User: The target is a DUF86 domain-containing protein from Nitrosomonadales.

Target sequence: MKPHLQLIASRLSQLERLRAYLLHSTGKIEQCGMLQKSPAVYSLDDSNNLAAFRMRVSEFQEHLGKLLASIAREEEVEYSGFSDVLAFAEKSGIIASESVWKEIREIRNQINHEYEDDPDALTVILKKMVTCIPALLEWETGARNYCAAKFGLDDSAS

Starting minibinder: SEEERKRRLEEKKAEMKPAIEKAMEKAPPGSRNILENAISILESAISRGMAMGLKEYLGALIDLLELSPEEKEELRRELERVFPR

Structure prediction before any mutation:
Amino acid sequence: MKPHLQLIASRLSQLERLRAYLLHSTGKIEQCGMLQKSPAVYSLDDSNNLAAFRMRVSEFQEHLGKLLASIAREEEVEYSGFSDVLAFAEKSGIIASESVWKEIREIRNQINHEYEDDPDALTVILKKMVTCIPALLEWETGARNYCAAKFGLDDSAS
Amino acid sequence: SEEERKRRLEEKKAEMKPAIEKAMEKAPPGSRNILENAISILESAISRGMAMGLKEYLGALIDLLELSPEEKEELRRELERVFPR
């Protein structure tokens, strides 16, 4: 297998693990009622769940972005910045929209901000991030399907 | 169109909601939170006119529920019926 295809396959395998971690951490946010209560009353366990969720969201979108860039490079797309990678991904049907990707990245950046003086702001952004999880999952599935169809990287081996 | 996508999502929410509400009646607190959030995810999707990843996400949420295997399977059947793709 070409070395660059091995890199893409490795990134797909990593995203499969990160998907499981993200869903687990999202589930903890929901099961513990963290969307229904003020961060001012979060327990130590709630704070741990929040930290894990922040990390899992950031890791997932970052690694998905790296995969998209690797796909674009294998397709010999000439690009000077990540916006060109997103344009390729949108044109190829992997992501629905470059603007939606950037919106979700902004929400991810906001959730990593400290909200000590305004805990209700954290609840708002946490709810927004949870509503974006489905889109991140669909894009990973889209990227995986693209790699299977174009590069012969079988998604059944995942 | 965006209006047609929103209307289809309203129909899908209406189709799923009775099964979700039935599950909530039997659910312990953690699972009630998950089911409430499932409704909020559907409402957010309607507001945005986007159905991205709903089936996969709702399926993952069903797996997390502390309900009987029969109750989870009923929800999965409804999910497949409402979101066939």

Expert: Every structure and effect described here is computed by a predictive model, not measured.

User: What does I34V do to the binder?

Expert: Ile34, in helix 2, rests against the target's Gln31. The mutation is predicted to be tolerated, with no clear gain, so the starting design remains the current lead. Val34 touches both Gln31 and Glu30 of the target, suggesting that either branched side chain fits here.

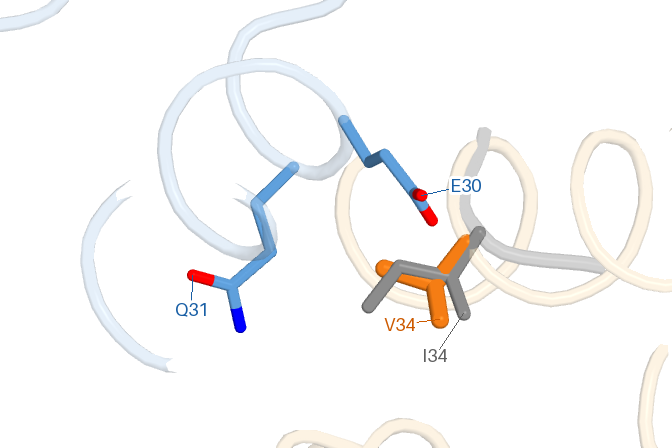
I34V beside target Glu30 and Gln31, with the old side chain gray, the new one orange and target residues blue. In every panel, a dashed line is a polar contact in that particular model; only those that persist from model to model count as bonds in the text.

User: What about I41S?

Expert: Ile41, also in helix 2, lies against the target's Val130 and Thr131. By the model, the mutant is about as likely to bind, and it is not kept. Ser41 only grazes those residues and target Pro134. Binder Ser44 gains a hydrogen bond to the target backbone while Asn33 loses one, so gains and losses may cancel.

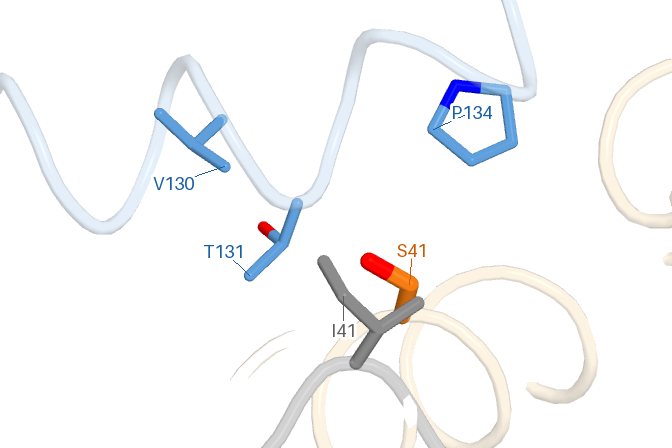
I41S with target Val130, Thr131 and Pro134.

User: And I41V?

Expert: This replaces the same isoleucine on target Val130 and Thr131. The mutant is a far better predicted binder and becomes the current lead. Val41 keeps both contacts and adds target Pro134, which binder Ala45 now also meets, while binder Asn37 reaches target Leu35. Valine probably lets the helix settle more snugly than isoleucine does, while supplying nonpolar contact that serine lacks.

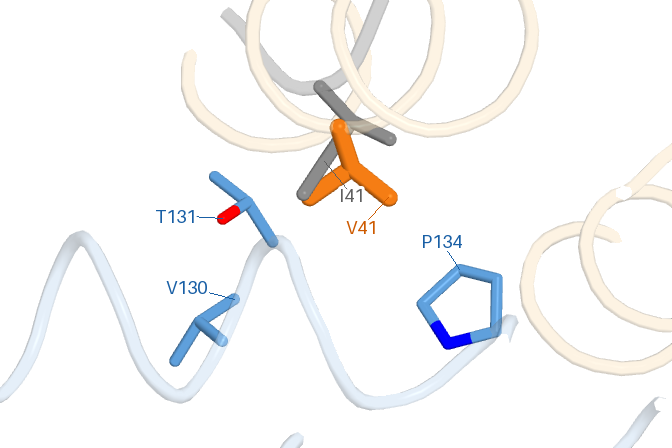
I41V with target Val130, Thr131 and Pro134.

User: How do N33H, N37D and E66Y fare together?

Expert: In helix 2, Asn33 hydrogen-bonds to the backbone of target Gln31 and touches Gln36. Asn37 hydrogen-bonds to that Gln36 and contacts target Glu30 and Leu35, while the binder's loop residue Glu66 brushes Gln31. The combination is predicted to be severely damaging and is dropped. The model cannot place it reliably, though repulsion between Asp37 and target Glu30 is one plausible cause.

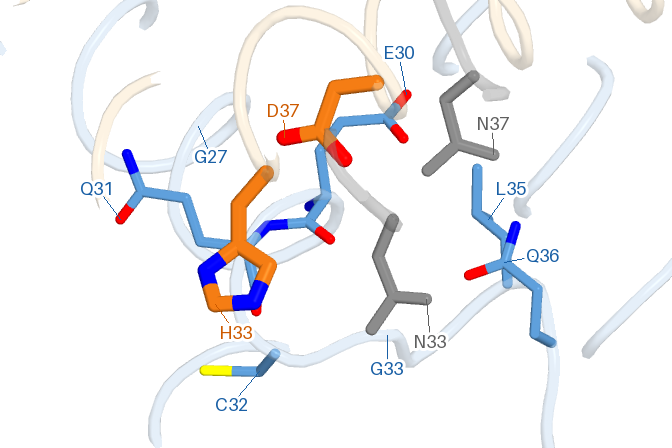
N37D and N33H near target Glu30, Gln31, Leu35 and Gln36.

User: What happens with Y57F, A60S and L64E?

Expert: All three sit in helix 3. Tyr57 hydrogen-bonds to target Glu30 and leans on Ile133 and Pro134, while Ala60 meets target Leu23 and Leu64 covers target Gly27. These mutations are expected to hurt greatly, so the current lead stands. No dependable complex emerges. Removing the tyrosine hydroxyl and making two nonpolar contacts polar could each contribute.

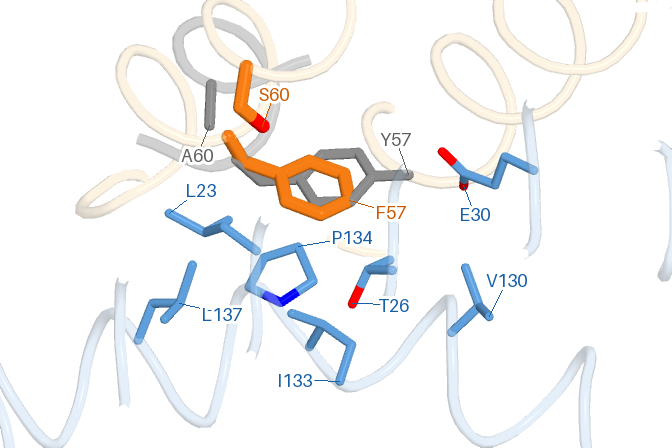
Y57F and A60S near target Leu23, Glu30, Ile133 and Pro134.

User: What does A45M do?

Expert: Ala45, in helix 2, touches target Pro134. Methionine makes a poorer predicted binder and is not carried forward. Met45 still meets Pro134, as binder Leu54 now does, but binder Met50 loses its contact with target Glu138, and Met52 loses its backbone hydrogen bond to it. The extra bulk may push that neighboring stretch away.

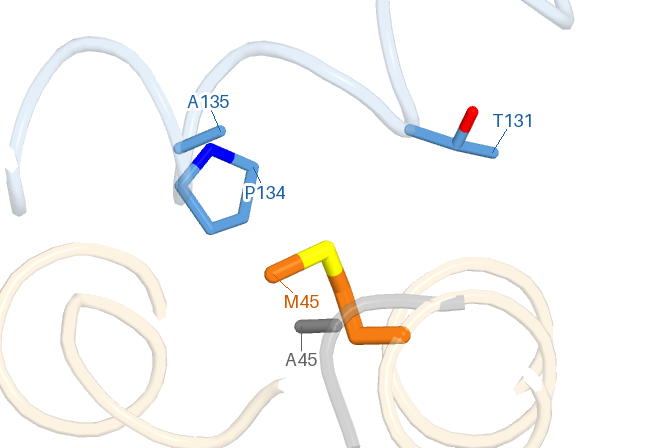
A45M with target Thr131, Pro134 and Ala135.

User: And N37V, L61F and E66D?

Expert: Asn37 bonds to target Gln36 and lies against Glu30 and Leu35. Leu61, in helix 3, skims target Gly27 and Glu30, and Glu66 skims target Gln31. By the model, this mutant is much less likely to bind, and it is set aside. Its placement is uncertain. Valine cannot make asparagine's hydrogen bond and phenylalanine may crowd the interface, but neither effect is isolated.

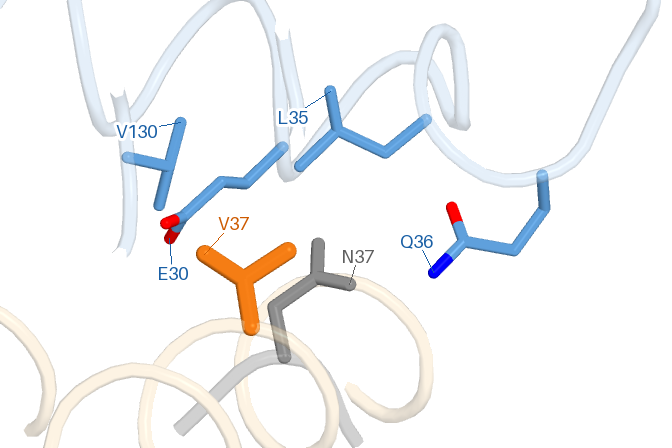
N37V, overlaid on the current lead's pose, near target Glu30, Leu35 and Gln36.

User: What about L64E alone?

Expert: Leu64 covers target Gly27. Glutamate here is predicted to be highly damaging, leaving the current lead unchanged. Glu64 makes only glancing contact with target His24 and Gln31. The exposed helix surface at a glycine probably suits a nonpolar cover better than a charge. This mutation could also explain much of the earlier result with Y57F and A60S.

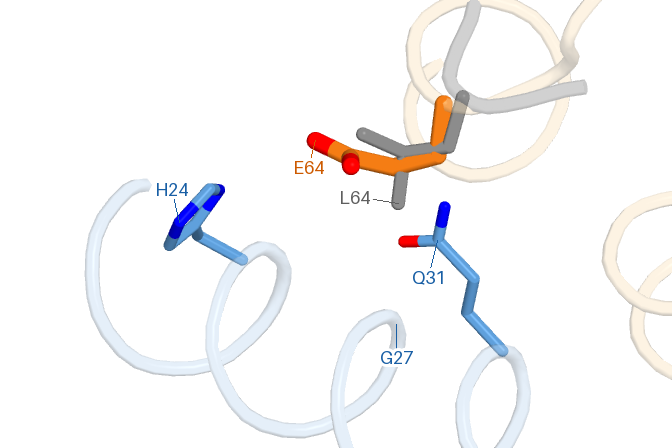
L64E with target His24, Gly27 and Gln31.

User: How do R48P, M52Q and L64I fare?

Expert: Arg48, in helix 2, forms a salt bridge with target Glu103. Met52, in helix 3, touches target Glu138 and Thr141 and bonds to Glu138 through its backbone. Leu64 sits on target Gly27. The set is predicted to be advantageous, and all three join I41V in the current lead.

Pro48 has no stable target contact, Gln52 keeps just the backbone bond, and Ile64 still covers Gly27. Binder Leu54 replaces Ala45 against target Pro134, and binder Glu56 reaches target Leu23. Helix 3 may sit better, but the contacts do not clearly explain the gain.

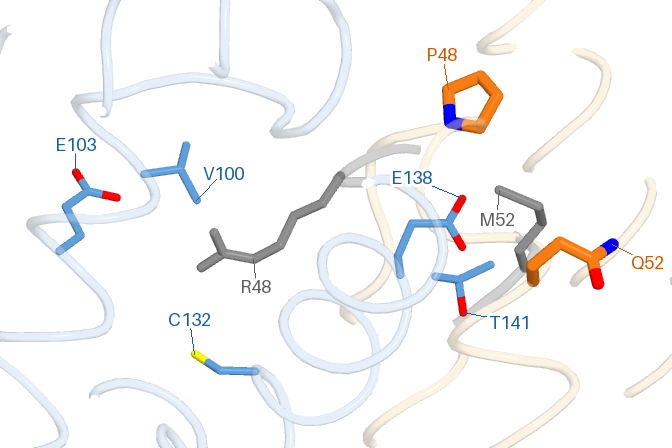
M52Q and R48P near target Val100, Glu103, Glu138 and Thr141.

User: What happens with N33S, V41M and Y57V?

Expert: Asn33 now touches target Gly33 and Gln36, and Val41 meets target Val130, Thr131 and Pro134. Tyr57 bonds to target Glu30 and rests on Ile133 and Pro134. The result is a far poorer predicted binder, which is dropped. Ser33 retains only Gln36, Met41 loses Thr131, and Val57 keeps the nonpolar contacts without the hydrogen bond. Binder Asn37 gains a bond to Glu30, but helix 2 sheds other contacts. A mismatch in size at 41, 57 or both may be responsible.

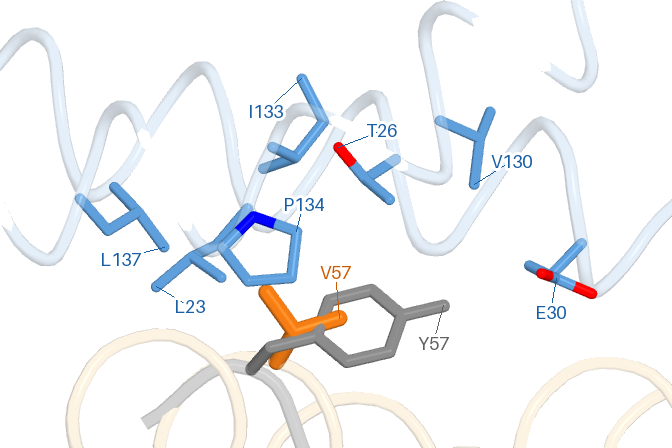
Y57V near target Glu30, Ile133 and Pro134.

User: And M50W, E56D and L61G?

Expert: Met50, in the loop between helices 2 and 3, contacts target Pro134 and Ala135. Glu56, in helix 3, forms a salt bridge with target Arg19 and touches Leu23 and Leu137, while Leu61 meets target Glu30. The model rates the trio as roughly neutral, so the current lead stays. Trp50 lies against target Val100, Ala135 and Glu138, Asp56 preserves the salt bridge, and Gly61 has no lasting contact. The large ring may offset the lost packing.

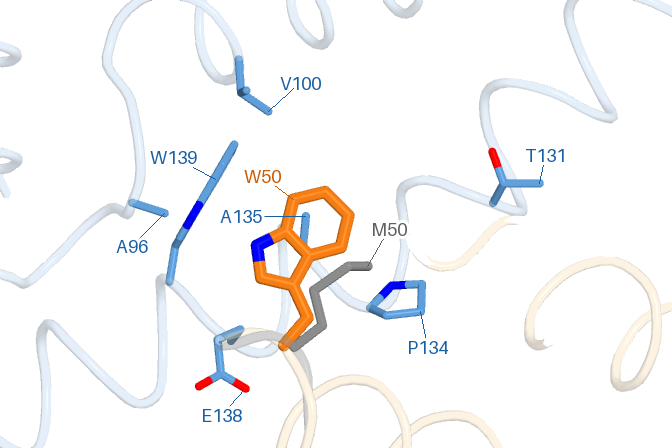
M50W near target Val100, Ala135, Glu138 and Trp139.

User: What do N33P, N37S and S44K do?

Expert: Along helix 2, Asn33 touches target Gly33 and Gln36, Asn37 bonds to Gln36 beside target Glu30 and Leu35, and Ser44 meets target Thr131. The mutations are expected to hurt and are not kept. Pro33 still touches Gln36 and Lys44 still touches Thr131, but Ser37 bonds to Glu30 instead. Losing asparagine's hold on Leu35 and Gln36 may matter, though the other mutations could contribute.

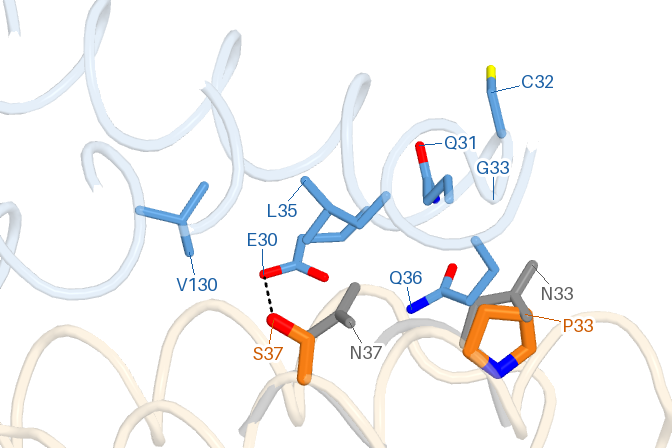
N33P and N37S near target Glu30, Gly33, Leu35 and Gln36.

User: What about G30Y, G49N and G53L?

Expert: Gly30, in helix 2, lightly brushes target Glu30 and Gln31, and loop residue Gly49 grazes target Glu138. Gly53, in helix 3, bonds to Glu138 through its backbone. Predicted binding falls sharply, and the current lead holds. The model finds no convincing arrangement, perhaps because at least one of these glycines leaves no room for a larger residue.

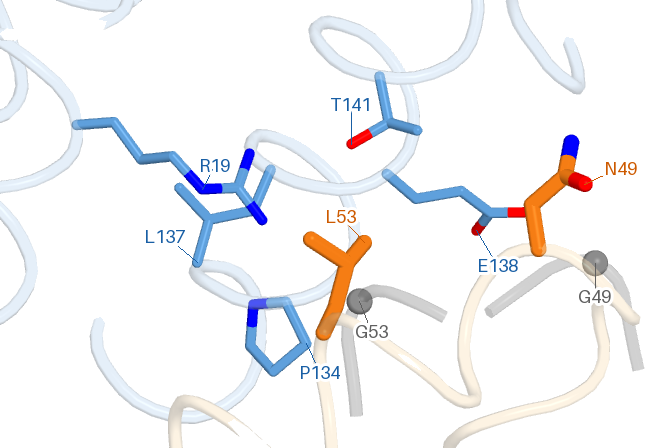
G53L and G49N near target Pro134, Leu137 and Glu138.

User: How do S44V, P48R and Q52M fare?

Expert: Ser44 touches target Thr131, Pro48 has no consistent partner, and the backbone of Gln52 bonds to target Glu138. This mutant is more likely to bind, by the model, and becomes the current lead. Val44 stays on Thr131. Arg48 restores the salt bridge to target Glu103 and touches Val100, while Met52 again lies against Glu138 and target Thr141. Binder Ala45 and Met50 also pick up target Pro134 and Trp139, respectively. Both the restored side chains and the nonpolar valine may help, but their shares cannot be separated.

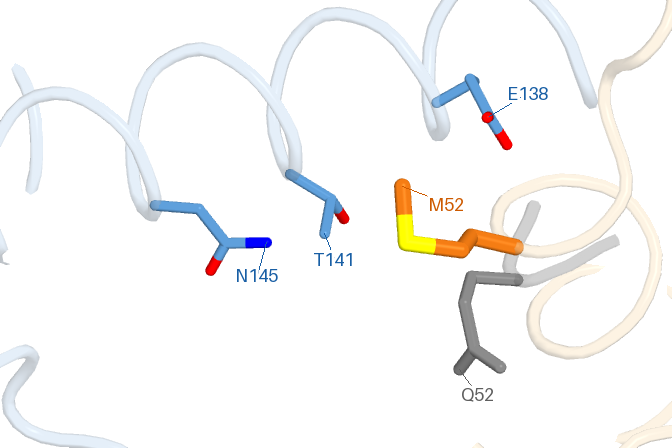
Q52M with target Glu138, Thr141 and Asn145.

User: And M52Q, L54E and E56K?

Expert: In helix 3, Met52 contacts target Glu138 and Thr141, and Leu54 just reaches target Pro134. Glu56 pairs with target Arg19 and touches Leu137. The combination is predicted to be very damaging and is discarded. It has no reliable modelled position. Since Gln52 appears in an earlier lead, the likelier causes are Lys56 facing the positive Arg19 and Glu54 bringing charge into a nonpolar spot.

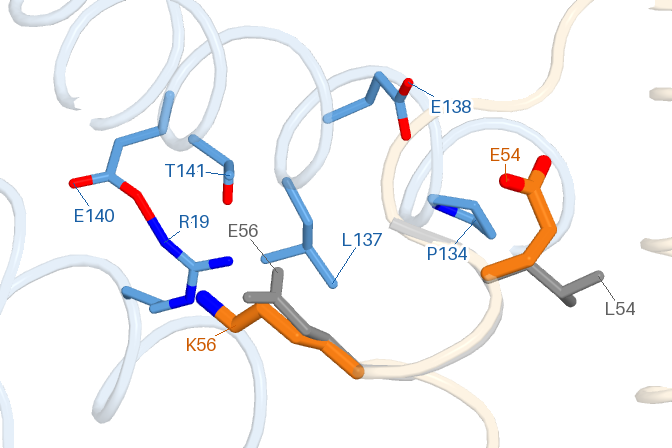
E56K and L54E, overlaid on the current lead's pose, near target Arg19, Pro134 and Leu137.

User: What does G53P do?

Expert: The backbone of Gly53 hydrogen-bonds to target Glu138. Proline is expected to hurt badly, so the current lead is retained. The new contacts are too uncertain to read, but proline lacks the amide hydrogen that this bond probably needs, and its ring may crowd the target.

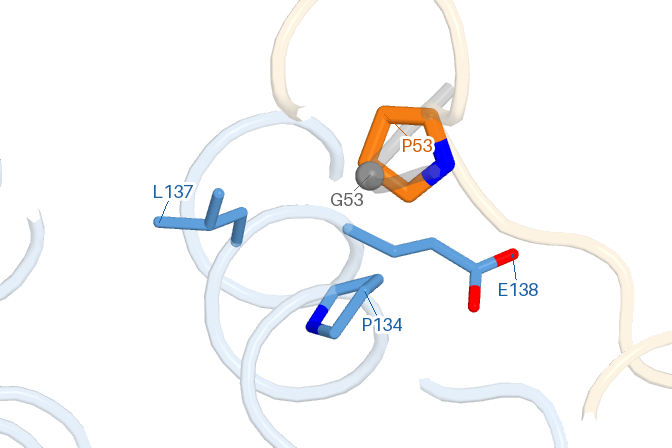
G53P with target Pro134, Leu137 and Glu138.

User: Which design is best overall?

Expert: The current lead, a far better predicted binder than the start, with a confidently modelled interface. It carries I41V, S44V and L64I, with Arg48 and Met52 back as they began.

Final sequence: SEEERKRRLEEKKAEMKPAIEKAMEKAPPGSRNILENAISVLEVAISRGMAMGLKEYLGALIDILELSPEEKEELRRELERVFPR

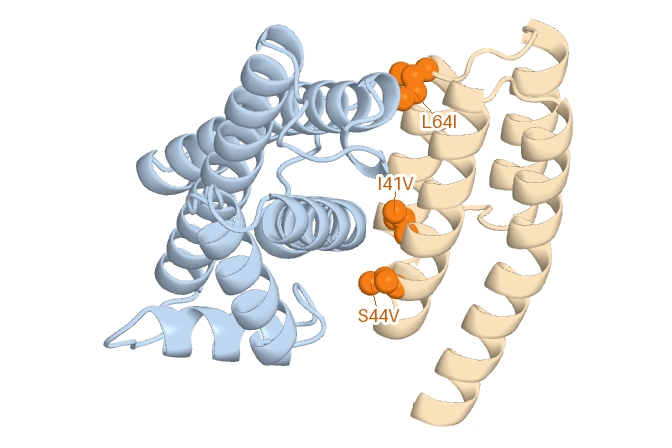
The final complex, with the target pale blue, the binder pale orange and side chains that differ from the start as orange spheres.

User: What does this target want from a binder?

Expert: The predictions favor compact nonpolar side chains where helix 2 meets target Val130, Thr131 and Pro134. Valine at 41 has the clearest support, and alanine outperforms methionine at 45, while valine at 44 is supported only in combination. On helix 3, they favor leucine or isoleucine at 64 over target Gly27, with Ala60 beside target Leu23. Binder Met50 and Met52 add packing around target Glu138, though both positions accept substitutes in some combinations.

The favored designs also keep several polar links from binder to target: Asn37 to Gln36, Tyr57 to Glu30, an acidic residue at 56 to Arg19, and the backbone at 52 and 53 to Glu138. The salt bridge from Arg48 to target Glu103 appears dispensable.

The predictions argue most directly against glutamate at 64, proline at 53 and bulk at 45. Less certainly, since those mutations come in groups, they also discourage replacing Asn37 or Tyr57, placing a large residue at 53, adding charge at 54 or reversing it at 56.